# Changing a nanobody against a MerR-type protein

The target is an HTH merR-type domain-containing protein from Bacillota.

Target sequence: MKGVTNIYSIKEAATITELSEHTIRYYTDMGLVPSLIRDKNNRRVFNQTSINWLTGIKNLRETGMSLEAIKHYISLCLLGDSTIKERADIIQSQKEKALVKLTEAQKRVAYLEKKSNTYQELINQKTASNDPLNPATWEEEAVLRNRT

Starting nanobody, numbered sequentially along the chain: EVQLQASGGGLVQAGGSLRLSCAASGRTFSDYIFAWFRQAPGKEREFVTAIFPDGSFTSYTDSVKGRFTISRDNAKNTVYLEMNSLKPEDTAVYYCATRRFDADNPFLGEKNFDYWGQGTQVTVSS

Folding the sequences together gives this model.
Amino acid sequence: MKGVTNIYSIKEAATITELSEHTIRYYTDMGLVPSLIRDKNNRRVFNQTSINWLTGIKNLRETGMSLEAIKHYISLCLLGDSTIKERADIIQSQKEKALVKLTEAQKRVAYLEKKSNTYQELINQKTASNDPLNPATWEEEAVLRNRT
Amino acid sequence: EVQLQASGGGLVQAGGSLRLSCAASGRTFSDYIFAWFRQAPGKEREFVTAIFPDGSFTSYTDSVKGRFTISRDNAKNTVYLEMNSLKPEDTAVYYCATRRFDADNPFLGEKNFDYWGQGTQVTVSS
Repeated sequence: MKGVTNIYSIKEAATITELSEHTIRYYTDMGLVPSLIRDKNNRRVFNQTSINWLTGIKNLRETGMSLEAIKHYISLCLLGDSTIKERADIIQSQKEKALVKLTEAQKRVAYLEKKSNTYQELINQKTASNDPLNPATWEEEAVLRNRT
Repeated sequence: EVQLQASGGGLVQAGGSLRLSCAASGRTFSDYIFAWFRQAPGKEREFVTAIFPDGSFTSYTDSVKGRFTISRDNAKNTVYLEMNSLKPEDTAVYYCATRRFDADNPFLGEKNFDYWGQGTQVTVSS
């Protein structure tokens, strides 16, 4: 599509990116958005390129990447093709970290599935005497804690 | 027409400081990106730092982070590079360059810069 480039207010950018206006102000004030434009009243205006930068920052933040590391990554992007290998290494490292977090989350789900199944057995057909999953029935002994 | 005059280079001992200036003429530069590049003897010219309009974005190559600071004074059409804690490996000819900011194409590779100063020599002795 050729023609007029769309321009967005900070409120519109917040809606599109699903970031708060406060967060967008923070990222632009930190110098993380290389395509930031300001109008004659010094208000932030955003085009599709700056929306794409904000979305990228959001996604990288959600993987746990620091703002300093994200700024470095953006600076490499701006240098062009000569930095493709470096950028790929950064993304691969972040992917590996995200996979570790996925594995940890899967372990949490498995634990809760076991507890849920035990409660379903108790509900469906079990005697409630000395319920093994209820710390209140152990009030004379010790508080059950997650032992990880 | 746009012309850039780089100055402020010189000989300094390791650990010392210098301030480079890049005076631009020929137009209003409020919507221009300014950058410093450097070229050591026998090496390719490399990116050092850049500053976007209004200082909205700055970038530094890793080897100068925390030691060099880029700034601009739009009233004087001048961009500065404060260089602190200088090392012998900072020895190079420093070039300022500029291009019009384009929000859709904000690349900082040297091929994207349209106007170049003549350079100023920085020599850092051990």

Structures and binding changes alike come from a computer model's assessment of each variant's interface, not from measurement.

## Trial 1: S59P and A103P

The starting nanobody is the first template, the design to beat. What do prolines at its positions 59 (CDR2) and 103 (CDR3) do?

Prediction: The pair is predicted to be neutral. P59 gives up serine's hydrogen bond to target S75, while P103 stays against target I37 and forms a backbone hydrogen bond to target S35. Loss and gain may offset each other. The template is unchanged.

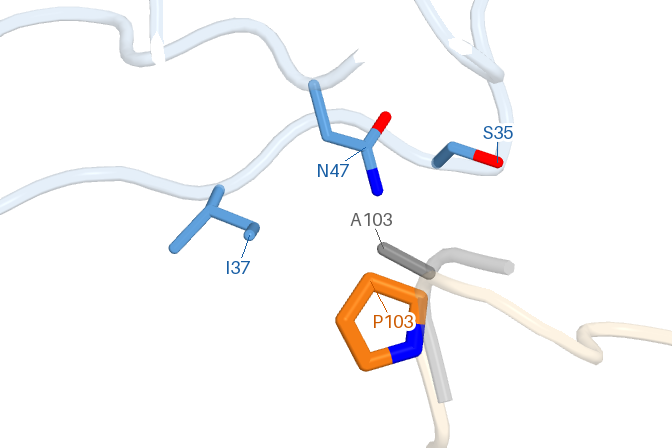
A103P beside target S35, I37 and N47, with the old side chain gray, the new one orange and target residues blue. These views use one predicted model apiece and draw its polar contacts as dashes; the discussion ignores those that don't recur across predictions.

## Trial 2: F52H and L108F

How does the nanobody respond to F52H in CDR2 with L108F in CDR3?

Prediction: It is predicted to bind far more weakly. In the template, F52 rests on target P34, and L108 grips target L78 through both packing and a backbone hydrogen bond. The variant has no reliable pose, so neither change can be singled out. Both are dropped.

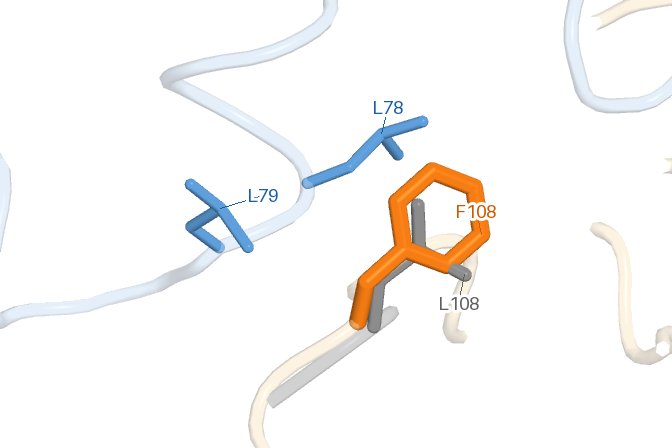
L108F near target L78 and L79, overlaid on the template's pose.

## Trial 3: S56N

What follows from replacing CDR2 serine 56 with asparagine?

Prediction: S56N is predicted to be beneficial. Both side chains only graze the target around T28 and G31, so direct contacts do not explain the gain. Elsewhere, binder F57 picks up target V33 and binder A103 forms a backbone hydrogen bond to target S35, suggesting an indirect effect. N56 joins the template.

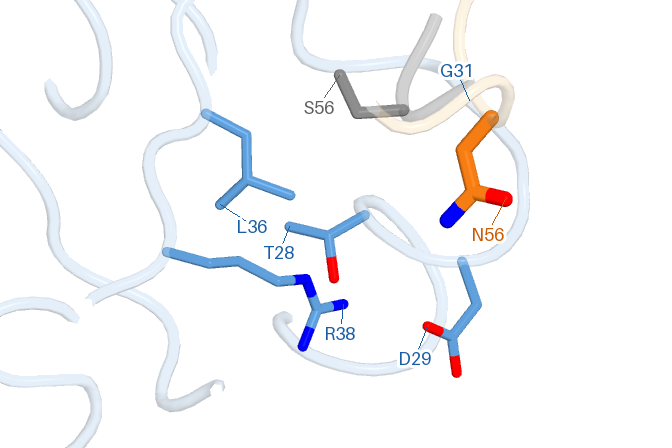
S56N near target T28, D29, G31, L36 and R38.

## Trial 4: F57T and S59F

What happens when CDR2 loses a phenylalanine at 57 and gains one at 59?

Prediction: The changes are predicted to stabilize the complex. F57 covers target G31 through P34, I74 and L78, whereas T57 touches only G31. F59 trades serine's hydrogen bond to target S75 for packing along the helix at K71, I74, S75 and L78. Binder T58 adds a backbone hydrogen bond to target K71, and framework D62 reaches target H72. The ring seems better placed at 59, though the changes are not separated here. Both enter the template.

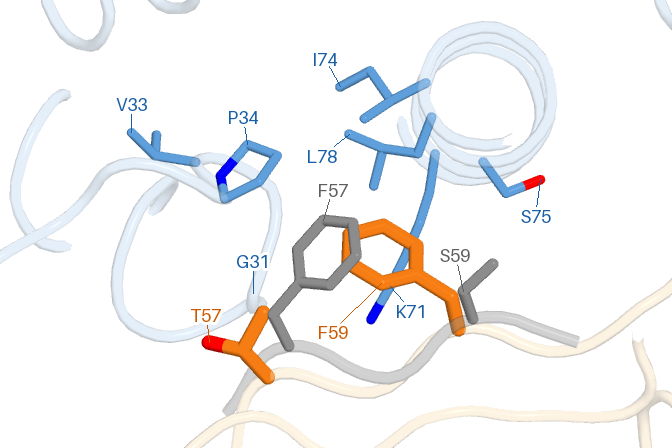
F57T and S59F with target G31, P34, K71, I74, S75 and L78.

## Trial 5: F59M and G109S

How does methionine at CDR2 position 59 fare alongside serine at CDR3 position 109?

Prediction: This variant is predicted to bind more weakly. M59 keeps target S75 and L78 but loses K71 and I74, and binder A103 loses its bond to target S35. S109, like glycine, only brushes target L78 and L79. Reduced helix coverage is a plausible cause, although G109S may contribute. The template stays.

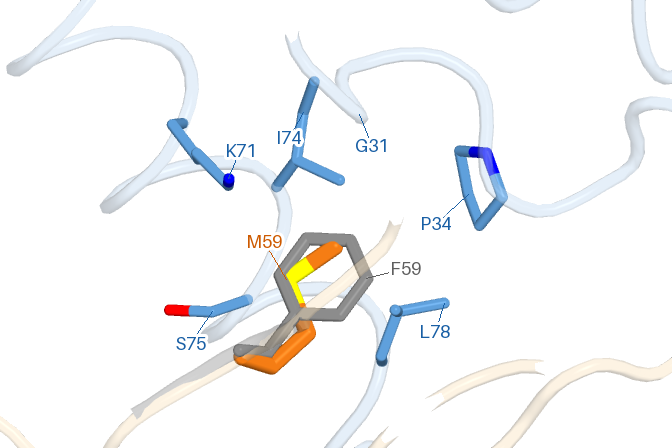
F59M with target K71, I74, S75 and L78.

## Trial 6: A103S

What does adding a hydroxyl at CDR3 position 103 do?

Prediction: A103S is predicted to be tolerated, with no clear gain. Serine preserves alanine's packing on target S35 and I37, and hydrogen-bonds to target N47 and the S35 backbone. The extra bonding may only repay the cost of taking a hydroxyl out of water. The template keeps alanine.

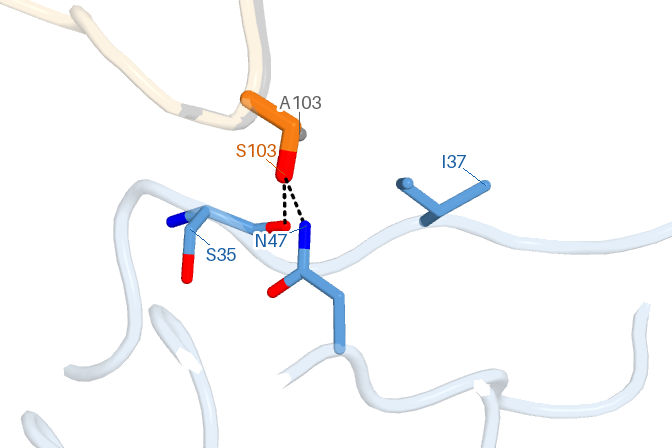
A103S beside target S35, I37 and N47.

## Trial 7: A103D

What does aspartate do at the same binder position?

Prediction: A103D is predicted to be deleterious. It still packs on target S35 and I37 and adds a hydrogen bond to N47, but alanine's backbone bond to S35 disappears. Since neutral serine also reaches N47 and is tolerated, the likely problem is a charge beside nonpolar I37. Alanine remains.

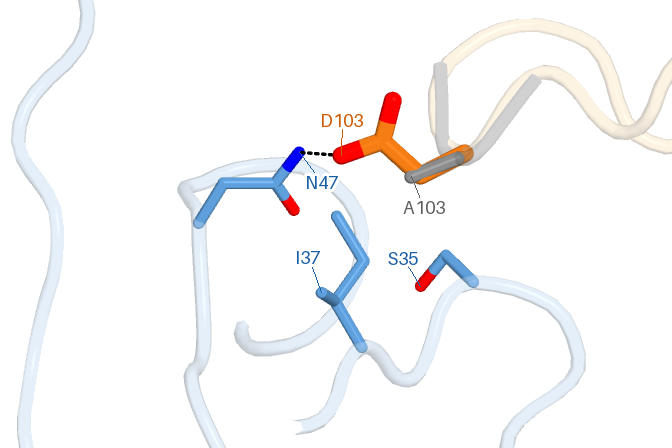
A103D beside target S35, I37 and N47.

## Trial 8: T57F

What happens if phenylalanine returns to CDR2 position 57 while F59 is present?

Prediction: T57F is predicted to destabilize the complex severely. The ring extends threonine's contact with target G31 to V33, P34 and L36, yet binder T58 and F59 both lose hold of target K71. Two nearby rings may keep CDR2 from seating on the helix, so broader contact at one position can cost more elsewhere. T57 stays.

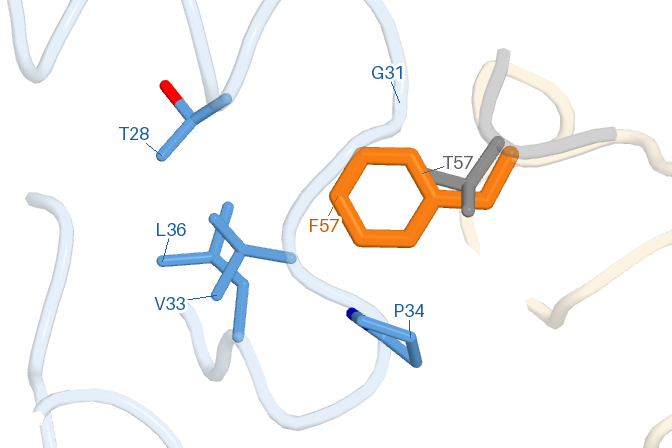
T57F with target G31, V33, P34 and L36.

## Trial 9: P106Y and F107M

How do tyrosine at 106 and methionine at 107 affect CDR3?

Prediction: The nanobody is predicted to bind more tightly. P106 contacts target P34 and L78; Y106 also reaches S35, T49 and W53, and hydrogen-bonds to W53. Tyrosine's ring and hydroxyl appear suited to this mixed polar and nonpolar patch. M107 packs on target L78, as F107 does.

Binder G109 gains a backbone hydrogen bond to target L78, while binder F101 and A103 leave target S35 and both rest on I37. The changes share the credit, and both enter the template.

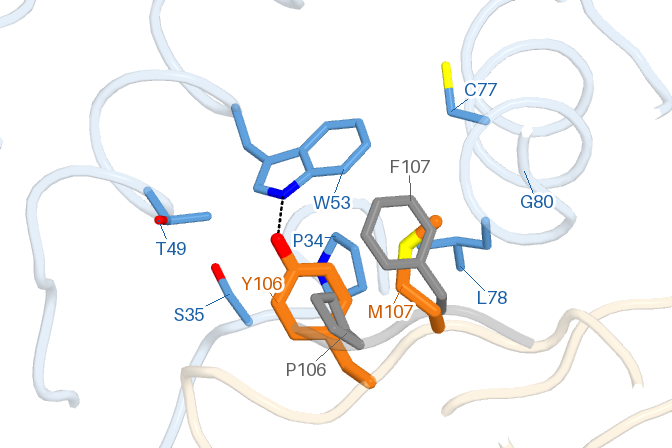
P106Y and F107M with target P34, S35, T49, W53 and L78.

## Trial 10: L108W

What is the effect of tryptophan at CDR3 position 108?

Prediction: L108W is predicted to be highly damaging. Leucine packs on target L78 while their backbones hydrogen-bond, but the tryptophan variant yields no trustworthy pose. The large indole may not fit where the chains approach so closely. The template retains L108.

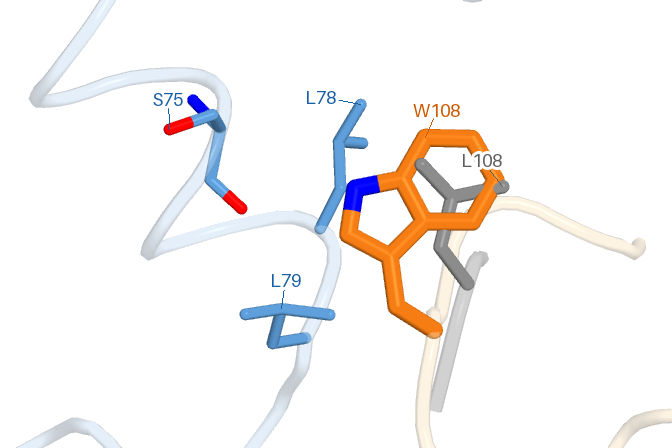
L108W near target S75, L78 and L79, overlaid on the template's pose.

## Trial 11: M107S

How does serine compare with methionine at CDR3 position 107?

Prediction: With serine, the nanobody is predicted to bind much more weakly. Methionine's packing on target L78 dwindles to a glancing contact, and the pose shifts. Binder Y106 loses its packing on target W53, and G109 its backbone bond to target L78. A sizeable nonpolar side chain probably helps seat the whole loop. M107 is kept.

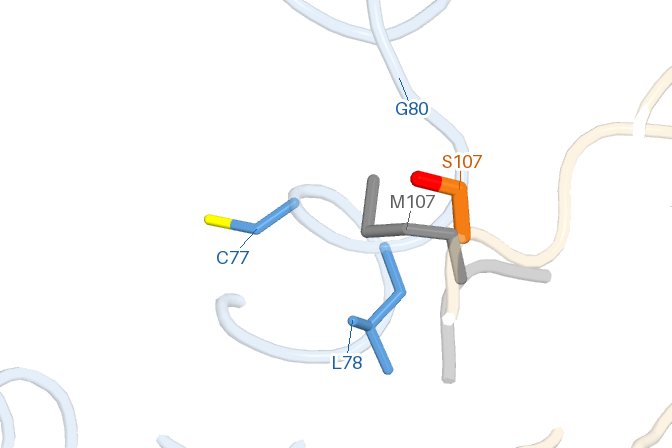
M107S near target C77, L78 and G80.

## Trial 12: F59S

What happens when CDR2 position 59 reverts to serine?

Prediction: The reversion is predicted to be strongly deleterious. Serine regains its hydrogen bond to target S75 but gives up the ring's packing on K71 and L78. Binder F52 picks up target L78, yet the T58 and G109 backbone bonds and Y106's packing on target W53 are lost. The ring appears to support contacts in both loops, and it stays.

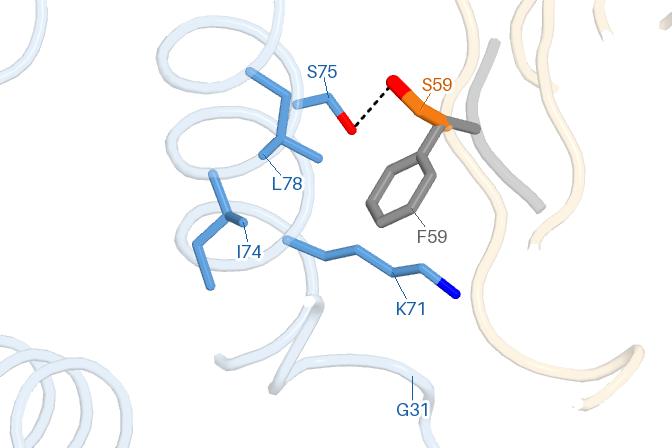
F59S with target K71, I74, S75 and L78.

## Trial 13: L108N

What does asparagine do in place of CDR3 leucine 108?

Prediction: L108N is predicted to destabilize the complex greatly. No dependable pose emerges to compare with leucine's hold on target L78. Asparagine is near leucine in size but polar, so together with the tryptophan result this suggests that both shape and hydrophobicity matter. The template is unchanged.

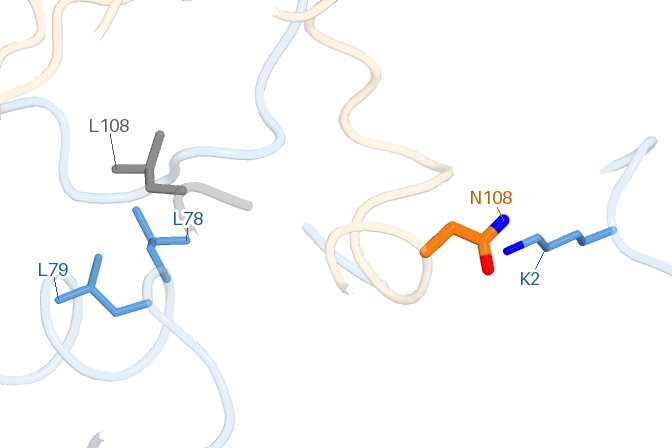
L108N near target K2, L78 and L79, overlaid on the template's pose.

## Trial 14: F52V

How does valine fare at CDR2 position 52?

Prediction: F52V is predicted to be severely damaging. F52 lies against target P34, and the valine variant cannot be placed with confidence. Aromatic rings stack well on proline, whereas valine may be too short to reach it or to support the binder's own loop. F52 remains.

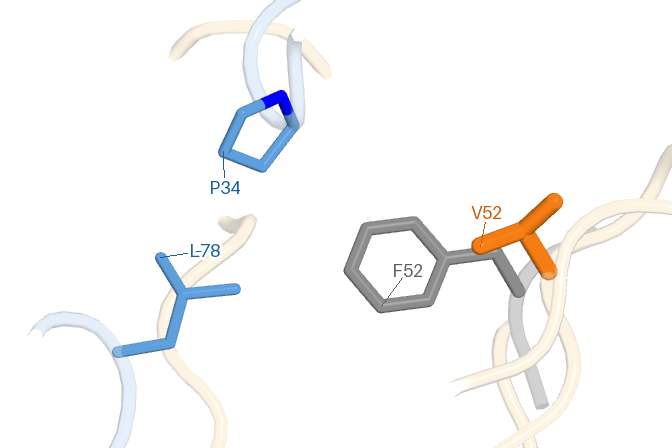
F52V near target P34 and L78.

## Trial 15: T57F and Y106P

What follows from restoring the original residues at CDR2 position 57 and CDR3 position 106?

Prediction: This combination is predicted to bind more weakly. F57 again spreads from target G31 onto V33, P34 and L36, while binder T58 and F59 lose target K71. P106 keeps target P34 and L78 but lacks tyrosine's contacts with S35, T49 and W53. Binder F101 and A103 return to target S35, apparently without making up the difference. Either change could be responsible, and neither is adopted.

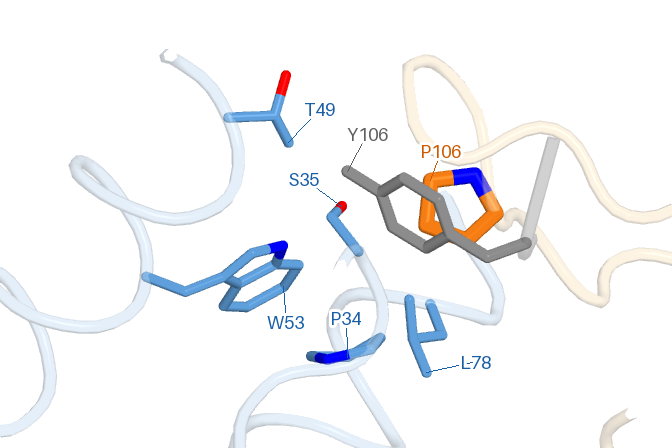
Y106P with target P34, S35, T49, W53 and L78.

## Trial 16: F101I and A103S

How do isoleucine at 101 and serine at 103 affect CDR3?

Prediction: The pair is predicted to be highly deleterious. I101 loses phenylalanine's packing on target I37 and only skims P34. S103 stays on target I37 and adds a hydrogen bond to N47. Because A103S is neutral on an earlier template, the missing ring is the likelier cause. The template stands.

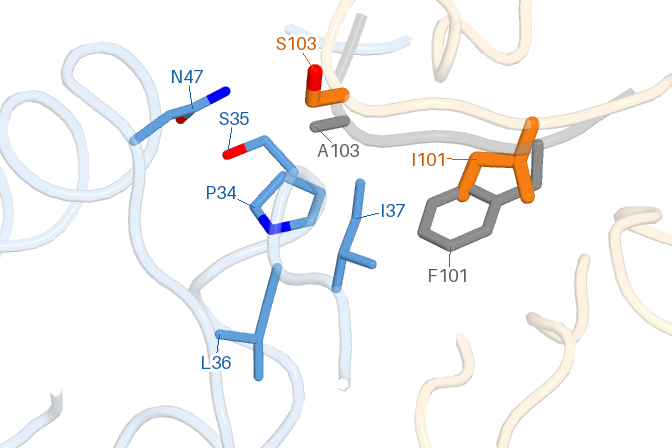
F101I and A103S with target P34, S35, I37 and N47.

## Trial 17: F59M and M107A

What happens with methionine at CDR2 position 59 and alanine at CDR3 position 107?

Prediction: The changes are predicted to destabilize the complex sharply. In the template, F59 covers target K71, S75 and L78, and M107 also presses on L78. The variant has no credible pose. Trimming two contacts around the same leucine may be too much, but their shares are unknown. Both changes are discarded.

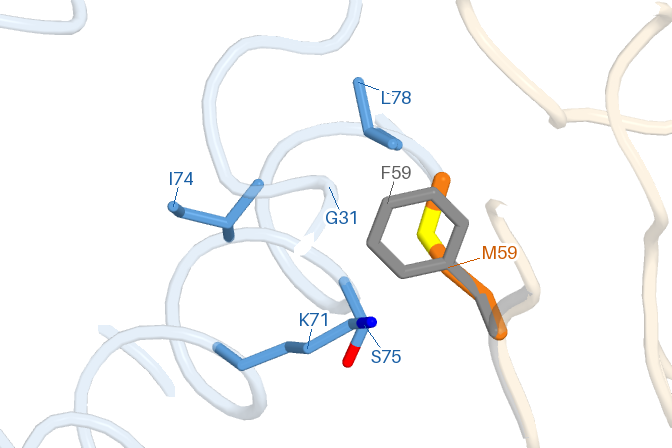
F59M near target K71, I74, S75 and L78, overlaid on the template's pose.

## Trial 18: F59I and M107F

How does the nanobody fare with isoleucine at CDR2 position 59 and phenylalanine at CDR3 position 107?

Prediction: It is predicted to bind far more weakly. I59 keeps target S75 and L78 but misses K71, while F107 packs on L78 as methionine does. Binder F52, T57 and F101 gain contacts, but the T58 and G109 backbone bonds and Y106's packing on target W53 vanish. F59S alone causes the same losses, which points toward position 59 without clearing M107F. The template is retained.

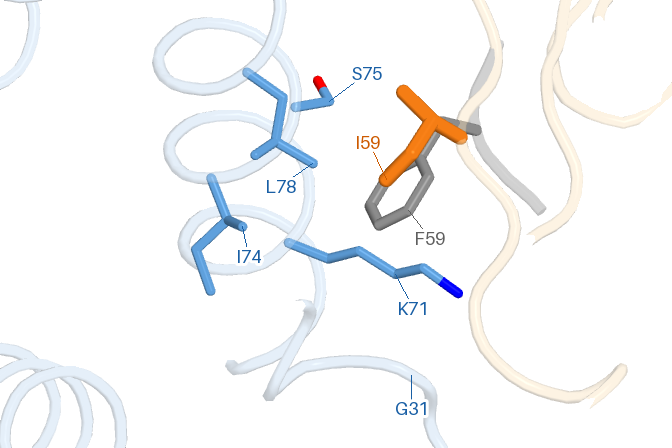
F59I with target K71, I74, S75 and L78.

## What this target wants from a binder

The best design comes from trial 9 and carries S56N, F57T, S59F, P106Y and F107M. It is predicted to bind far more tightly than the starting nanobody, with a confidently modelled interface.

Final sequence: EVQLQASGGGLVQAGGSLRLSCAASGRTFSDYIFAWFRQAPGKEREFVTAIFPDGNTTFYTDSVKGRFTISRDNAKNTVYLEMNSLKPEDTAVYYCATRRFDADNYMLGEKNFDYWGQGTQVTVSS

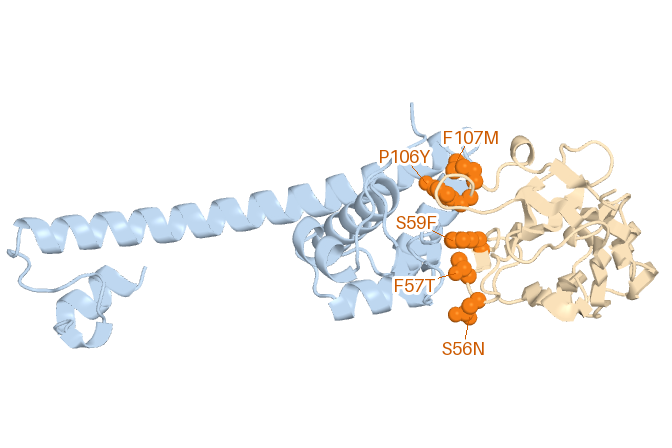
The final complex, with the target pale blue, the binder pale orange and side chains that differ from the start as orange spheres.

The predictions favor nonpolar packing around target L78, which meets binder F59, Y106, M107 and L108 and bonds to the backbone at 108 and 109. They favor leucine at 108, a sizeable nonpolar residue such as methionine at 107, and tyrosine at 106, which also reaches target W53. Framework F47 and D62 meet target L79 and H72, though neither is varied.

In CDR2, the preference is for phenylalanine at 52 against target P34 and at 59 along the K71 to L78 helix, with threonine at 57 and asparagine at 56. Against target I37, the predictions favor a small uncharged residue at 103 and probably a ring at 101.

They argue against a second ring at 57 beside F59, smaller side chains at 52, 59 or 107, tryptophan or asparagine at 108, and aspartate at 103. In these models, an added side-chain hydrogen bond does not make up for lost hydrophobic packing.